Tuning a nanobody against a fission yeast NET domain

The target is the NET domain of bromodomain-containing protein C631.02 from Schizosaccharomyces pombe. The site combines a helical surface with the edge of a neighboring strand, and the binder is a 117-residue nanobody.

Target sequence: RSLSVDIYPPITYEMQNELAEQCNYLSADQLSHVAEILRAALPHLRNTDEIEIDVSAMPPDVFYKVYYYVCKGDEIGAEAL

Starting nanobody: EVQLVESGGGLVQPGGSLTLSCAASGFAFSDYDFAWYRQAPGKKRELVAYIDTGGDAFYMKSVKGRFTISRDNAKNSVYLQMNSLRAEDTAVYYCAALRYPRYRTYWGQGTLVTVSS

Predicted starting complex, target first:
């Protein structure tokens, strides 16, 4: 059995800086959604009591989900239920 | 009526410690995530720390290792323990209650923390 794993483009320094800057200023609605993404993607980190939000340490699939939501976000935004 | 009331702010020297508290009422506290934000004069409000309903905490890099967010569902309260304070931590600190996706976010009025010699 062969699983095709999503192939993510290389994450650039510019993308990381953009996301890191935007993460400082997340609205409460954006933060709630980002936290849901992180919680779903990082259940193995629940054995650690504290999680640093460090964009350079995100696995690629997590990074792209957060990055597209935060930086390339839907112009309709998260408030559109 | 929903209320979030922050307290514990004050003047502290660099390297000092403070504990902020956020007392919540008027909603099902245990169903909400909580975050602390801060706003320094002339700057945008920024995220500091976040805690989910299960008690997992998330920190911005600037405070990781110095600040600890916690919650006590029995007391309907959220805390921010701030250690090794620096001048750049000077800000008004706000508590926010969050419940994604369909619930309104609630905000407190803020408590001022000043770190100065």
């Amino acid at each position: 059995r062969s699983l095709s794993v999503d192939i993510y483009p290389p994450i650039t320094y510019e993308m990381q800086n953009e996301l890191a800057e935007q993460c400082n200023y997340l609205s409460a609605d954006q933060l709630s959604h980002v936290a849901e993404i992180l919680r779903a993607a990082l259940p193995h980190l629940r054995n650690t009591d504290e999680i640093e939000i460090d964009v350079s340490a995100m696995p690629p699939d997590v990074f792209y989900k957060v990055y597209y939501y935060v930086c390339k976000g839907d112009e309709i935004g998260a408030e559109a239920l | 009526e929903v209320q979030l009331v922050e307290s514990g702010g004050g003047l502290v020297q660099p390297g000092g410690s403070l504990t902020l508290s956020c007392a919540a009422s008027g909603f099902a506290f245990s169903d909400y995530d909580f975050a602390w934000y801060r706003q320094a004069p002339g700057k945008k409000r920024e995220l500091v720390a976040y805690i989910d309903t299960g008690g997992d905490a998330f920190y911005m890099k600037s405070v990781k290792g110095r600040f600890t967010i916690s919650r006590d569902n029995a007391k309907n309260s959220v805390y921010l323990q701030m250690n090794s304070l620096r001048a750049e931590d000077t800000a008004v600190y706000y508590c926010a209650a969050l419940r994604y996706p369909r619930y309104r976010t609630y905000w407190g009025q803020g408590t001022l923390v000043t770190v100065s010699s």

Residues are numbered sequentially along each chain, not by an antibody scheme. At the outset, the nanobody's CDR2 pairs backbone to backbone with target I51 and I53, on a strand flanked by the acidic D49 and D54. CDR3 lies against the target helix carrying A28, D29 and S32, while framework residues reach the region around target N24 and Y25.

All structures and binding effects here are computed, and none has been tested experimentally. Each mutant is made from the best design so far and compared with it.

1. After F58I, how well does the nanobody bind? Probably better than before. In CDR2, the phenylalanine rests against target L38, I51 and I53, whereas the isoleucine keeps only I53. The contacts alone do not explain the gain, though a smaller hydrophobic side chain may sit more comfortably beside the paired strands. F58I is carried forward.

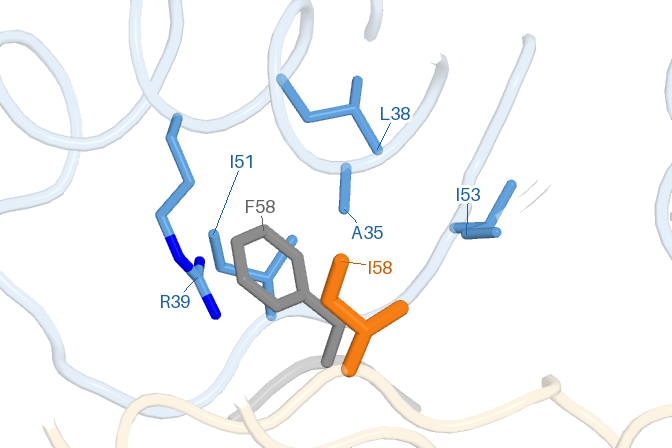
F58I near target L38, I51 and I53, with the old side chain in gray, the new one in orange and target residues in blue. Each close-up shows one of several predicted models, with close polar atoms joined by dashes; some don't hold up in repeat predictions, and the text doesn't count them.

2. What happens to binding with Y100R? Very little, by prediction. The CDR3 tyrosine touches target D29, S32 and H33, while the arginine lies along A28, D29 and S32 and hydrogen bonds to S32. The nanobody also shifts: its K44 gains a salt bridge to target E21, and its Y37 loses a hydrogen bond to target L26. These trades may cancel, and the change is set aside.

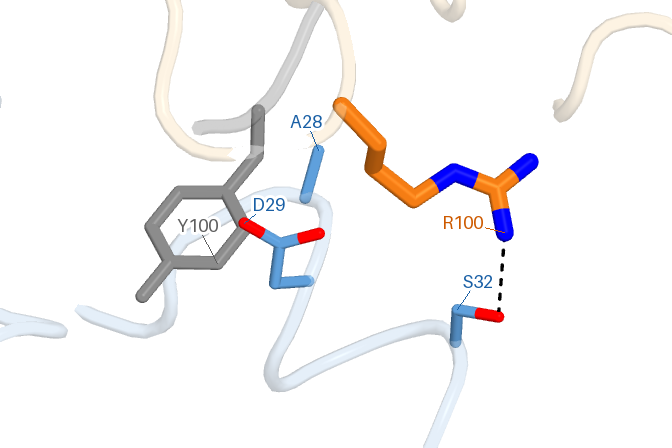
Y100R beside target A28, D29 and S32, with the old binder overlaid on the new pose.

3. Does Y50F improve binding? No, predicted binding is slightly worse. This CDR2 ring meets target L31 and A35 with or without its hydroxyl. Elsewhere, contacts with target R46 appear and binder Y100 loses touch with target D29, but nothing clearly accounts for the small decline. The tyrosine stays.

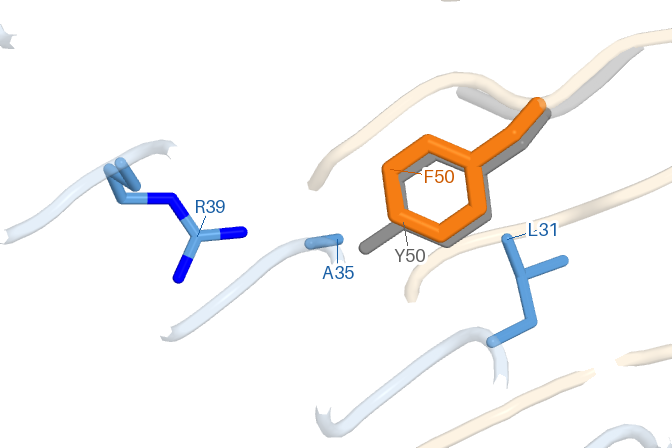
Y50F with target L31, A35 and R39.

4. Does I58L weaken or strengthen binding? Neither, in the model. The isoleucine contacts target I53, and the leucine contacts I51 instead. Both are aliphatic and equal in size, which may be why either suits this hydrophobic patch. The design keeps I58.

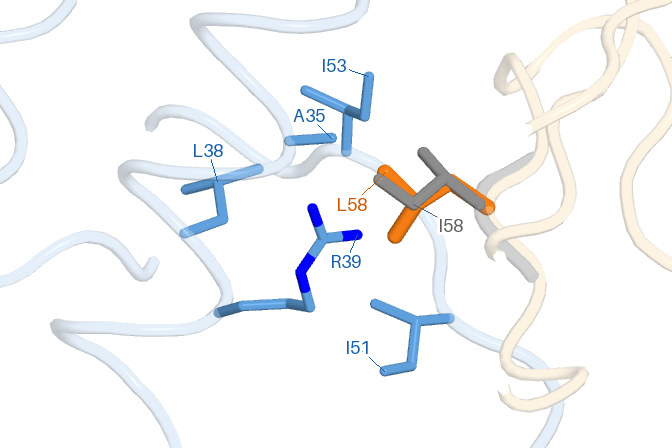
I58L among target A35, L38, I51 and I53.

5. How well does the nanobody bind after A57K + Y100R + Y103S? Probably far better. In CDR2, K57 keeps the alanine's backbone hydrogen bond to target I51, adds a backbone hydrogen bond and a salt bridge to D49, and touches E50. In CDR3, R100 trades target H33 for A28 and a hydrogen bond to S32, while position 103 has no steady contact before or after. The nanobody shifts, bringing its K44 into a salt bridge with target E21. A lysine beside an acidic strand is an appealing explanation, especially as Y100R alone is neutral, but this mutant does not isolate it. All three changes are kept.

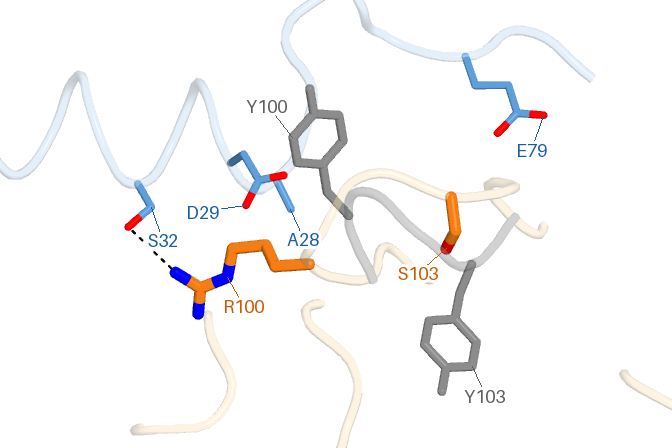
Y100R and Y103S with target A28, D29, S32 and E79, the old binder overlaid on the new pose.

6. What happens if we go with I58Y? Predicted binding gets much weaker. The isoleucine nestles against target L31, I51 and I53, and the tyrosine exchanges L31 for A35 and L38. The nanobody moves, losing the salt bridge from its K44 to target E21 and hydrogen bonds from its L47 and K61 backbones to target N24 and I53. Together with F58I, this suggests that an aromatic ring is too bulky here. I58 stays.

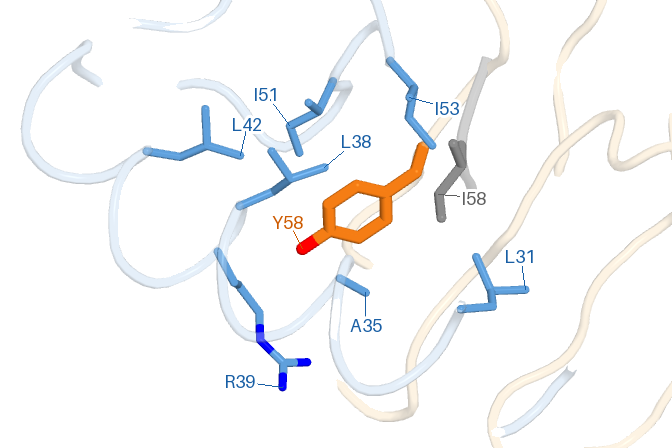
I58Y surrounded by target L31, A35, L38, I51 and I53.

7. Does P101G improve binding? Yes, slightly, in the prediction. The CDR3 proline only grazes target D29, whereas the glycine backbone hydrogen bonds to it, replacing a bond from the backbone of binder R102. Glycine has flexibility and a backbone NH that proline lacks, which may let the loop meet the aspartate more easily. P101G is carried forward.

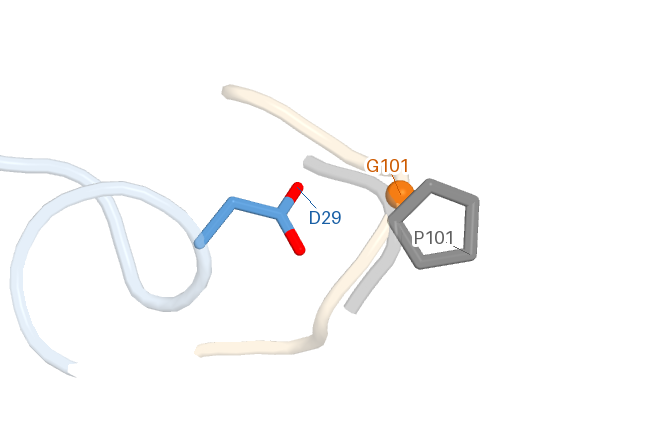
P101G next to target D29.

8. Does D56S weaken or strengthen binding? Neither; computed binding holds steady. The CDR2 aspartate leans on target D49, and the serine only brushes R39 and D49. Contact between two acidic side chains is probably little to give up. D56 remains.

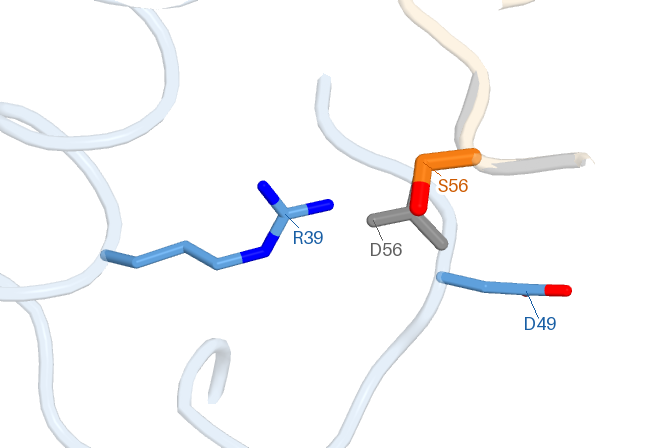
D56S near target R39 and D49.

9. After R99K + R102E + S103G, how well does the nanobody bind? Probably about as well as before. These CDR3 positions are peripheral: 99 skims target A28 either way, 102 goes from skimming D29 to skimming S27 and D29, and 103 finds no steady partner. That may explain why even a charge reversal is tolerated. None of the changes is kept.

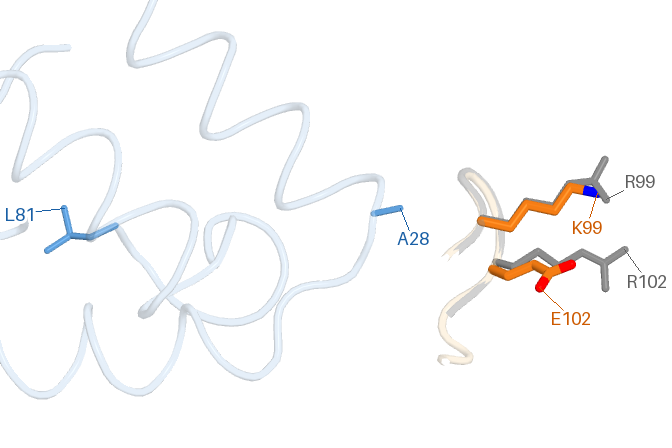
R102E and R99K with target A28 and L81.

10. What does D56N + R102D + S103Y do to binding? The prediction is roughly unchanged. N56 loosens the aspartate's contact with target D49, D102 loses the arginine's faint touch on D29, and position 103 still has no steady contact. Binder R100 gains a salt bridge to target D29, with no evident net benefit. The best design so far stands.

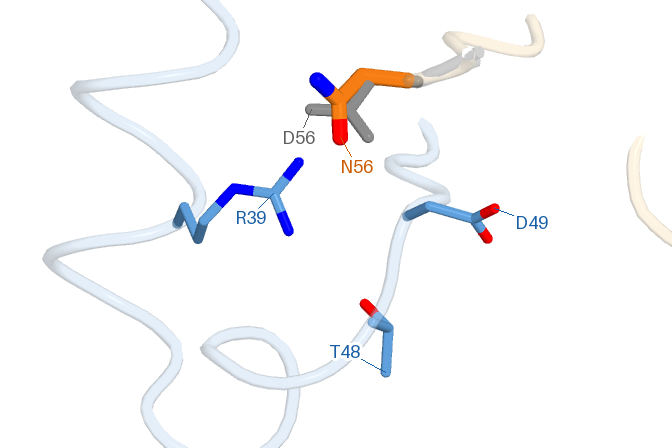
D56N beside target R39, T48 and D49.

11. Does Y50F improve binding in the current design? No, it is modeled as roughly neutral. The phenylalanine keeps the tyrosine's contact with target L31 and adds A28, while binder K64 loses its salt bridge to target E50. Removing the hydroxyl offers no predicted advantage in either setting, and Y50 stays.

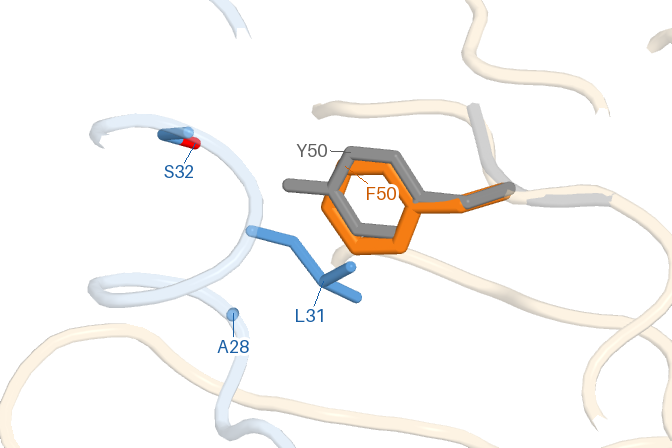
Y50F against target A28, L31 and S32.

12. Does Y50F + G55T + L98Y weaken or strengthen binding? It weakens predicted binding greatly. F50 again adds target A28 to L31, position 55 in CDR2 stays at the fringe of target D49, and position 98 in CDR3 meets A28 as either leucine or tyrosine. Binder D56 loses its contact with D49, but these modest differences hardly explain the drop. Since Y50F alone is neutral here, suspicion falls on the loss of a flexible glycine, the bulkier ring at 98, or the combination. The mutant is discarded.

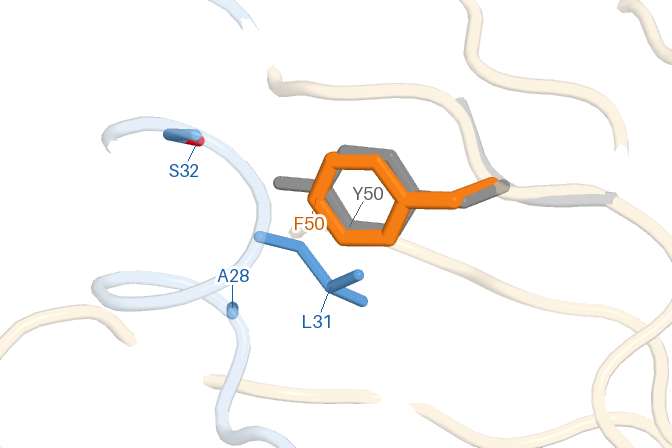
The Y50F change of this triple mutant, with target A28, L31 and S32.

13. After L98G, how well does the nanobody bind? Probably less well. The leucine sits against target A28, which the glycine scarcely reaches, and binder R100 loses its hydrogen bond to target S32. Removing the side chain likely uncovers the alanine's small hydrophobic surface and may also loosen CDR3. L98 is retained.

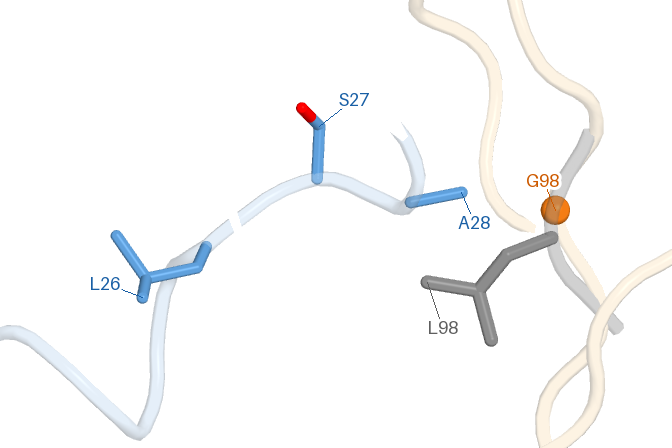
L98G near target L26, S27 and A28.

14. What happens to binding with T105K? It is predicted to improve slightly. In the best design so far, this CDR3 threonine has no steady target contact, whereas the lysine hydrogen bonds to the backbone of target L26. Its length plausibly brings a donor within reach of the carbonyl. Binder I58 and M60 also pick up contacts with target A35 and C23, respectively. T105K is carried forward.

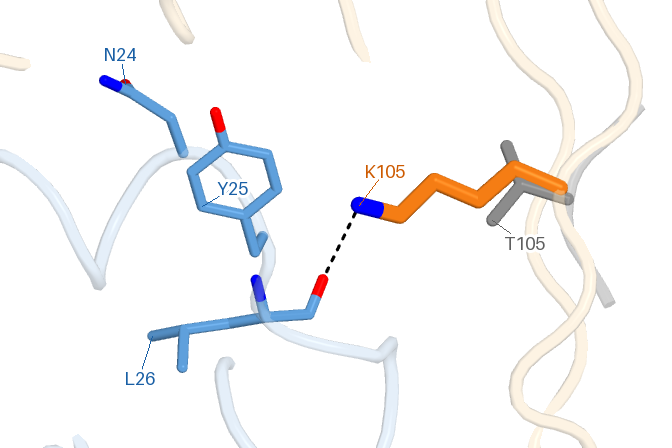
T105K beside target N24, Y25 and L26.

15. Does D33L improve binding? No, it makes computed binding worse. The CDR1 aspartate hardly reaches target A28, and the leucine makes fuller contact. However, binder R100 loses its own contact with A28, and I58 and M60 lose target A35 and C23. The leucine may crowd its neighbors, though new polar contacts also form, so the cause is uncertain. D33 stays.

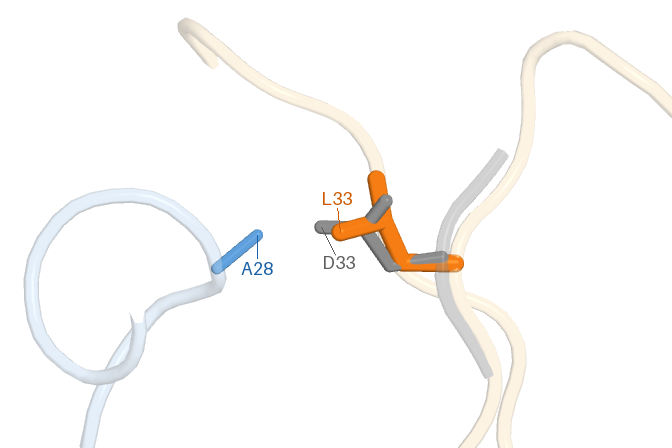
D33L next to target A28.

16. Does D56H weaken or strengthen binding? Neither is expected. In the best design so far, D56 forms a salt bridge with target R39 and touches D49, and the histidine keeps only the D49 contact. The bridge therefore seems to add little, perhaps because the nearby negative charge of D49 offsets it. The change is not adopted.

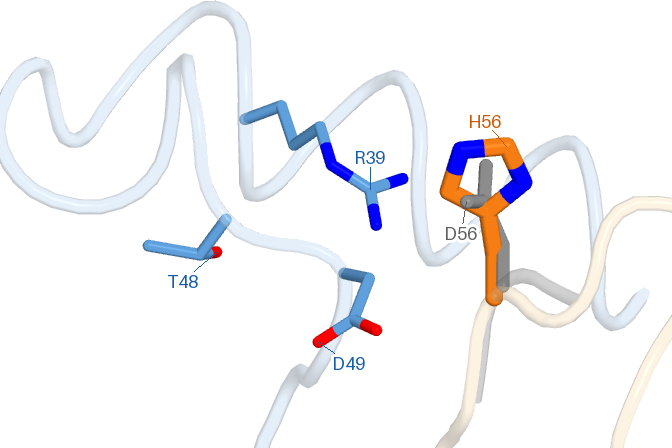
D56H with target R39, T48 and D49.

17. How well does the nanobody bind after R99K alone? Probably about as well as before. Both side chains are positive, and both residues merely brush target A28. Binder I58 and M60 lose their contacts with target A35 and C23, as they do with D56H, which suggests that those contacts are dispensable. R99 remains.

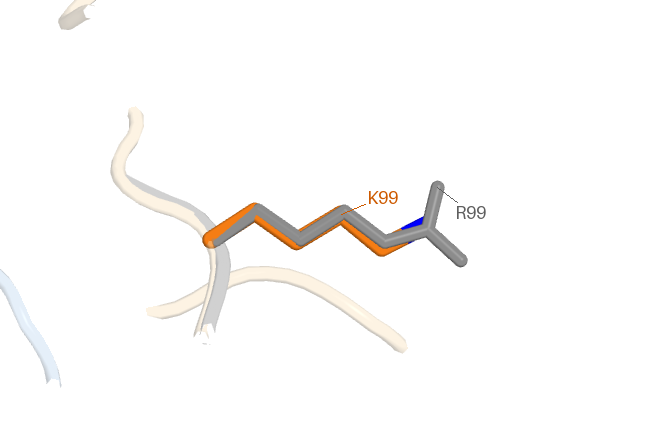
R99K, with no target residue close enough to be drawn.

18. What happens if we go with R100F? Predicted binding hardly moves. The arginine lies against target A28 and D29, and the phenylalanine keeps only D29. As with Y100R, exchanging a positive side chain and an aromatic one matters little, so charge here appears optional despite the nearby aspartate. The design keeps R100.

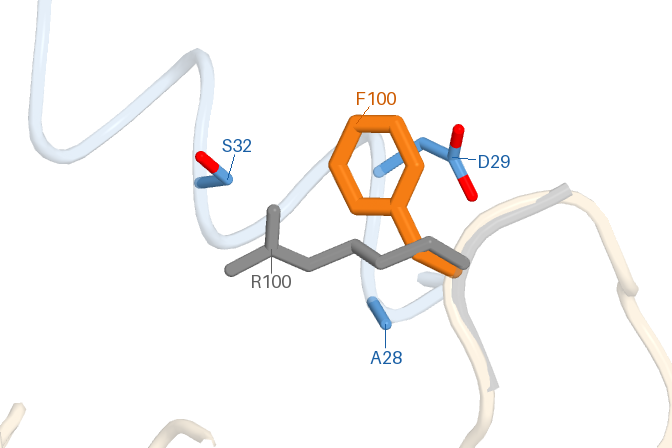
R100F beside target A28, D29 and S32.

19. Does D56S + R102D + S103Y improve binding? No, it is roughly neutral in the model. S56 gives up the salt bridge to target R39, and position 102 stays at the margin of S27 and D29. Where S103 only grazes target S27 and L81, Y103 hydrogen bonds to the backbone of Y25. The gain and loss may balance, or both may be minor. These changes are left out.

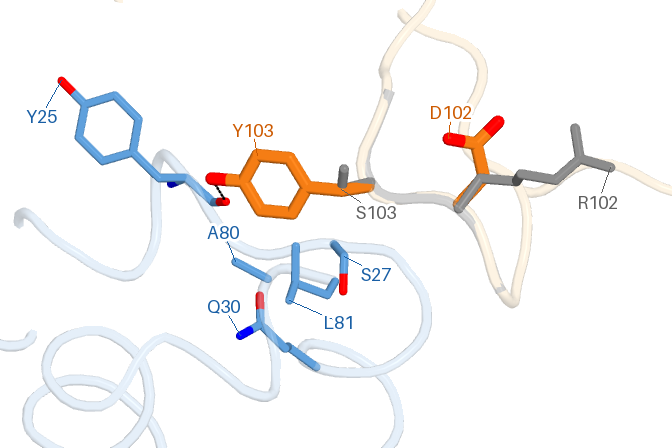
S103Y and R102D with target Y25, S27, Q30 and L81.

The best design overall is the one reached in mutant 14, carrying A57K + F58I + Y100R + P101G + Y103S + T105K. It is predicted to bind far better than the starting nanobody, and its interface is modeled with confidence.

Final nanobody: EVQLVESGGGLVQPGGSLTLSCAASGFAFSDYDFAWYRQAPGKKRELVAYIDTGGDKIYMKSVKGRFTISRDNAKNSVYLQMNSLRAEDTAVYYCAALRRGRSRKYWGQGTLVTVSS

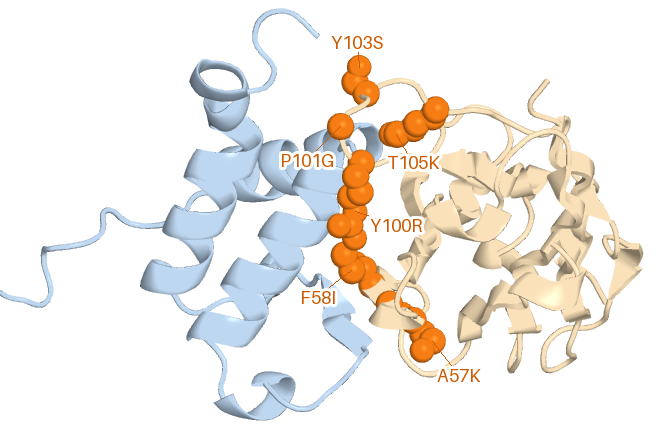
The final complex, with the target in pale blue, the binder in pale orange and side chains that differ from the start as orange spheres.

So what does this target want from a binder? The predictions favor backbone pairing along its exposed strand, with binder residues 57, 59 and 61 bonding to target D49, I51 and I53. At binder position 58, they favor a medium aliphatic side chain, isoleucine or leucine, over an aromatic ring. Lysines complement the surrounding acids: binder K44, K57 and K61 pair with target E21, D49 and D54, although the benefit of K57 is seen only in combination with other changes.

On the helical side, the predictions favor keeping binder L98 against target A28 and Y50 against L31. Smaller gains come from glycine at 101, whose backbone bonds to target D29, and lysine at 105, which reaches the backbone of target L26. Binder positions 56, 99, 100, 102 and 103 tolerate the alternatives tried with little predicted effect.

The choices to avoid are tyrosine or phenylalanine at 58, glycine at 98, leucine at 33, and the combination Y50F + G55T + L98Y. Several of these add local contacts yet lower predicted binding, so a side chain is best judged by how the whole interface settles around it.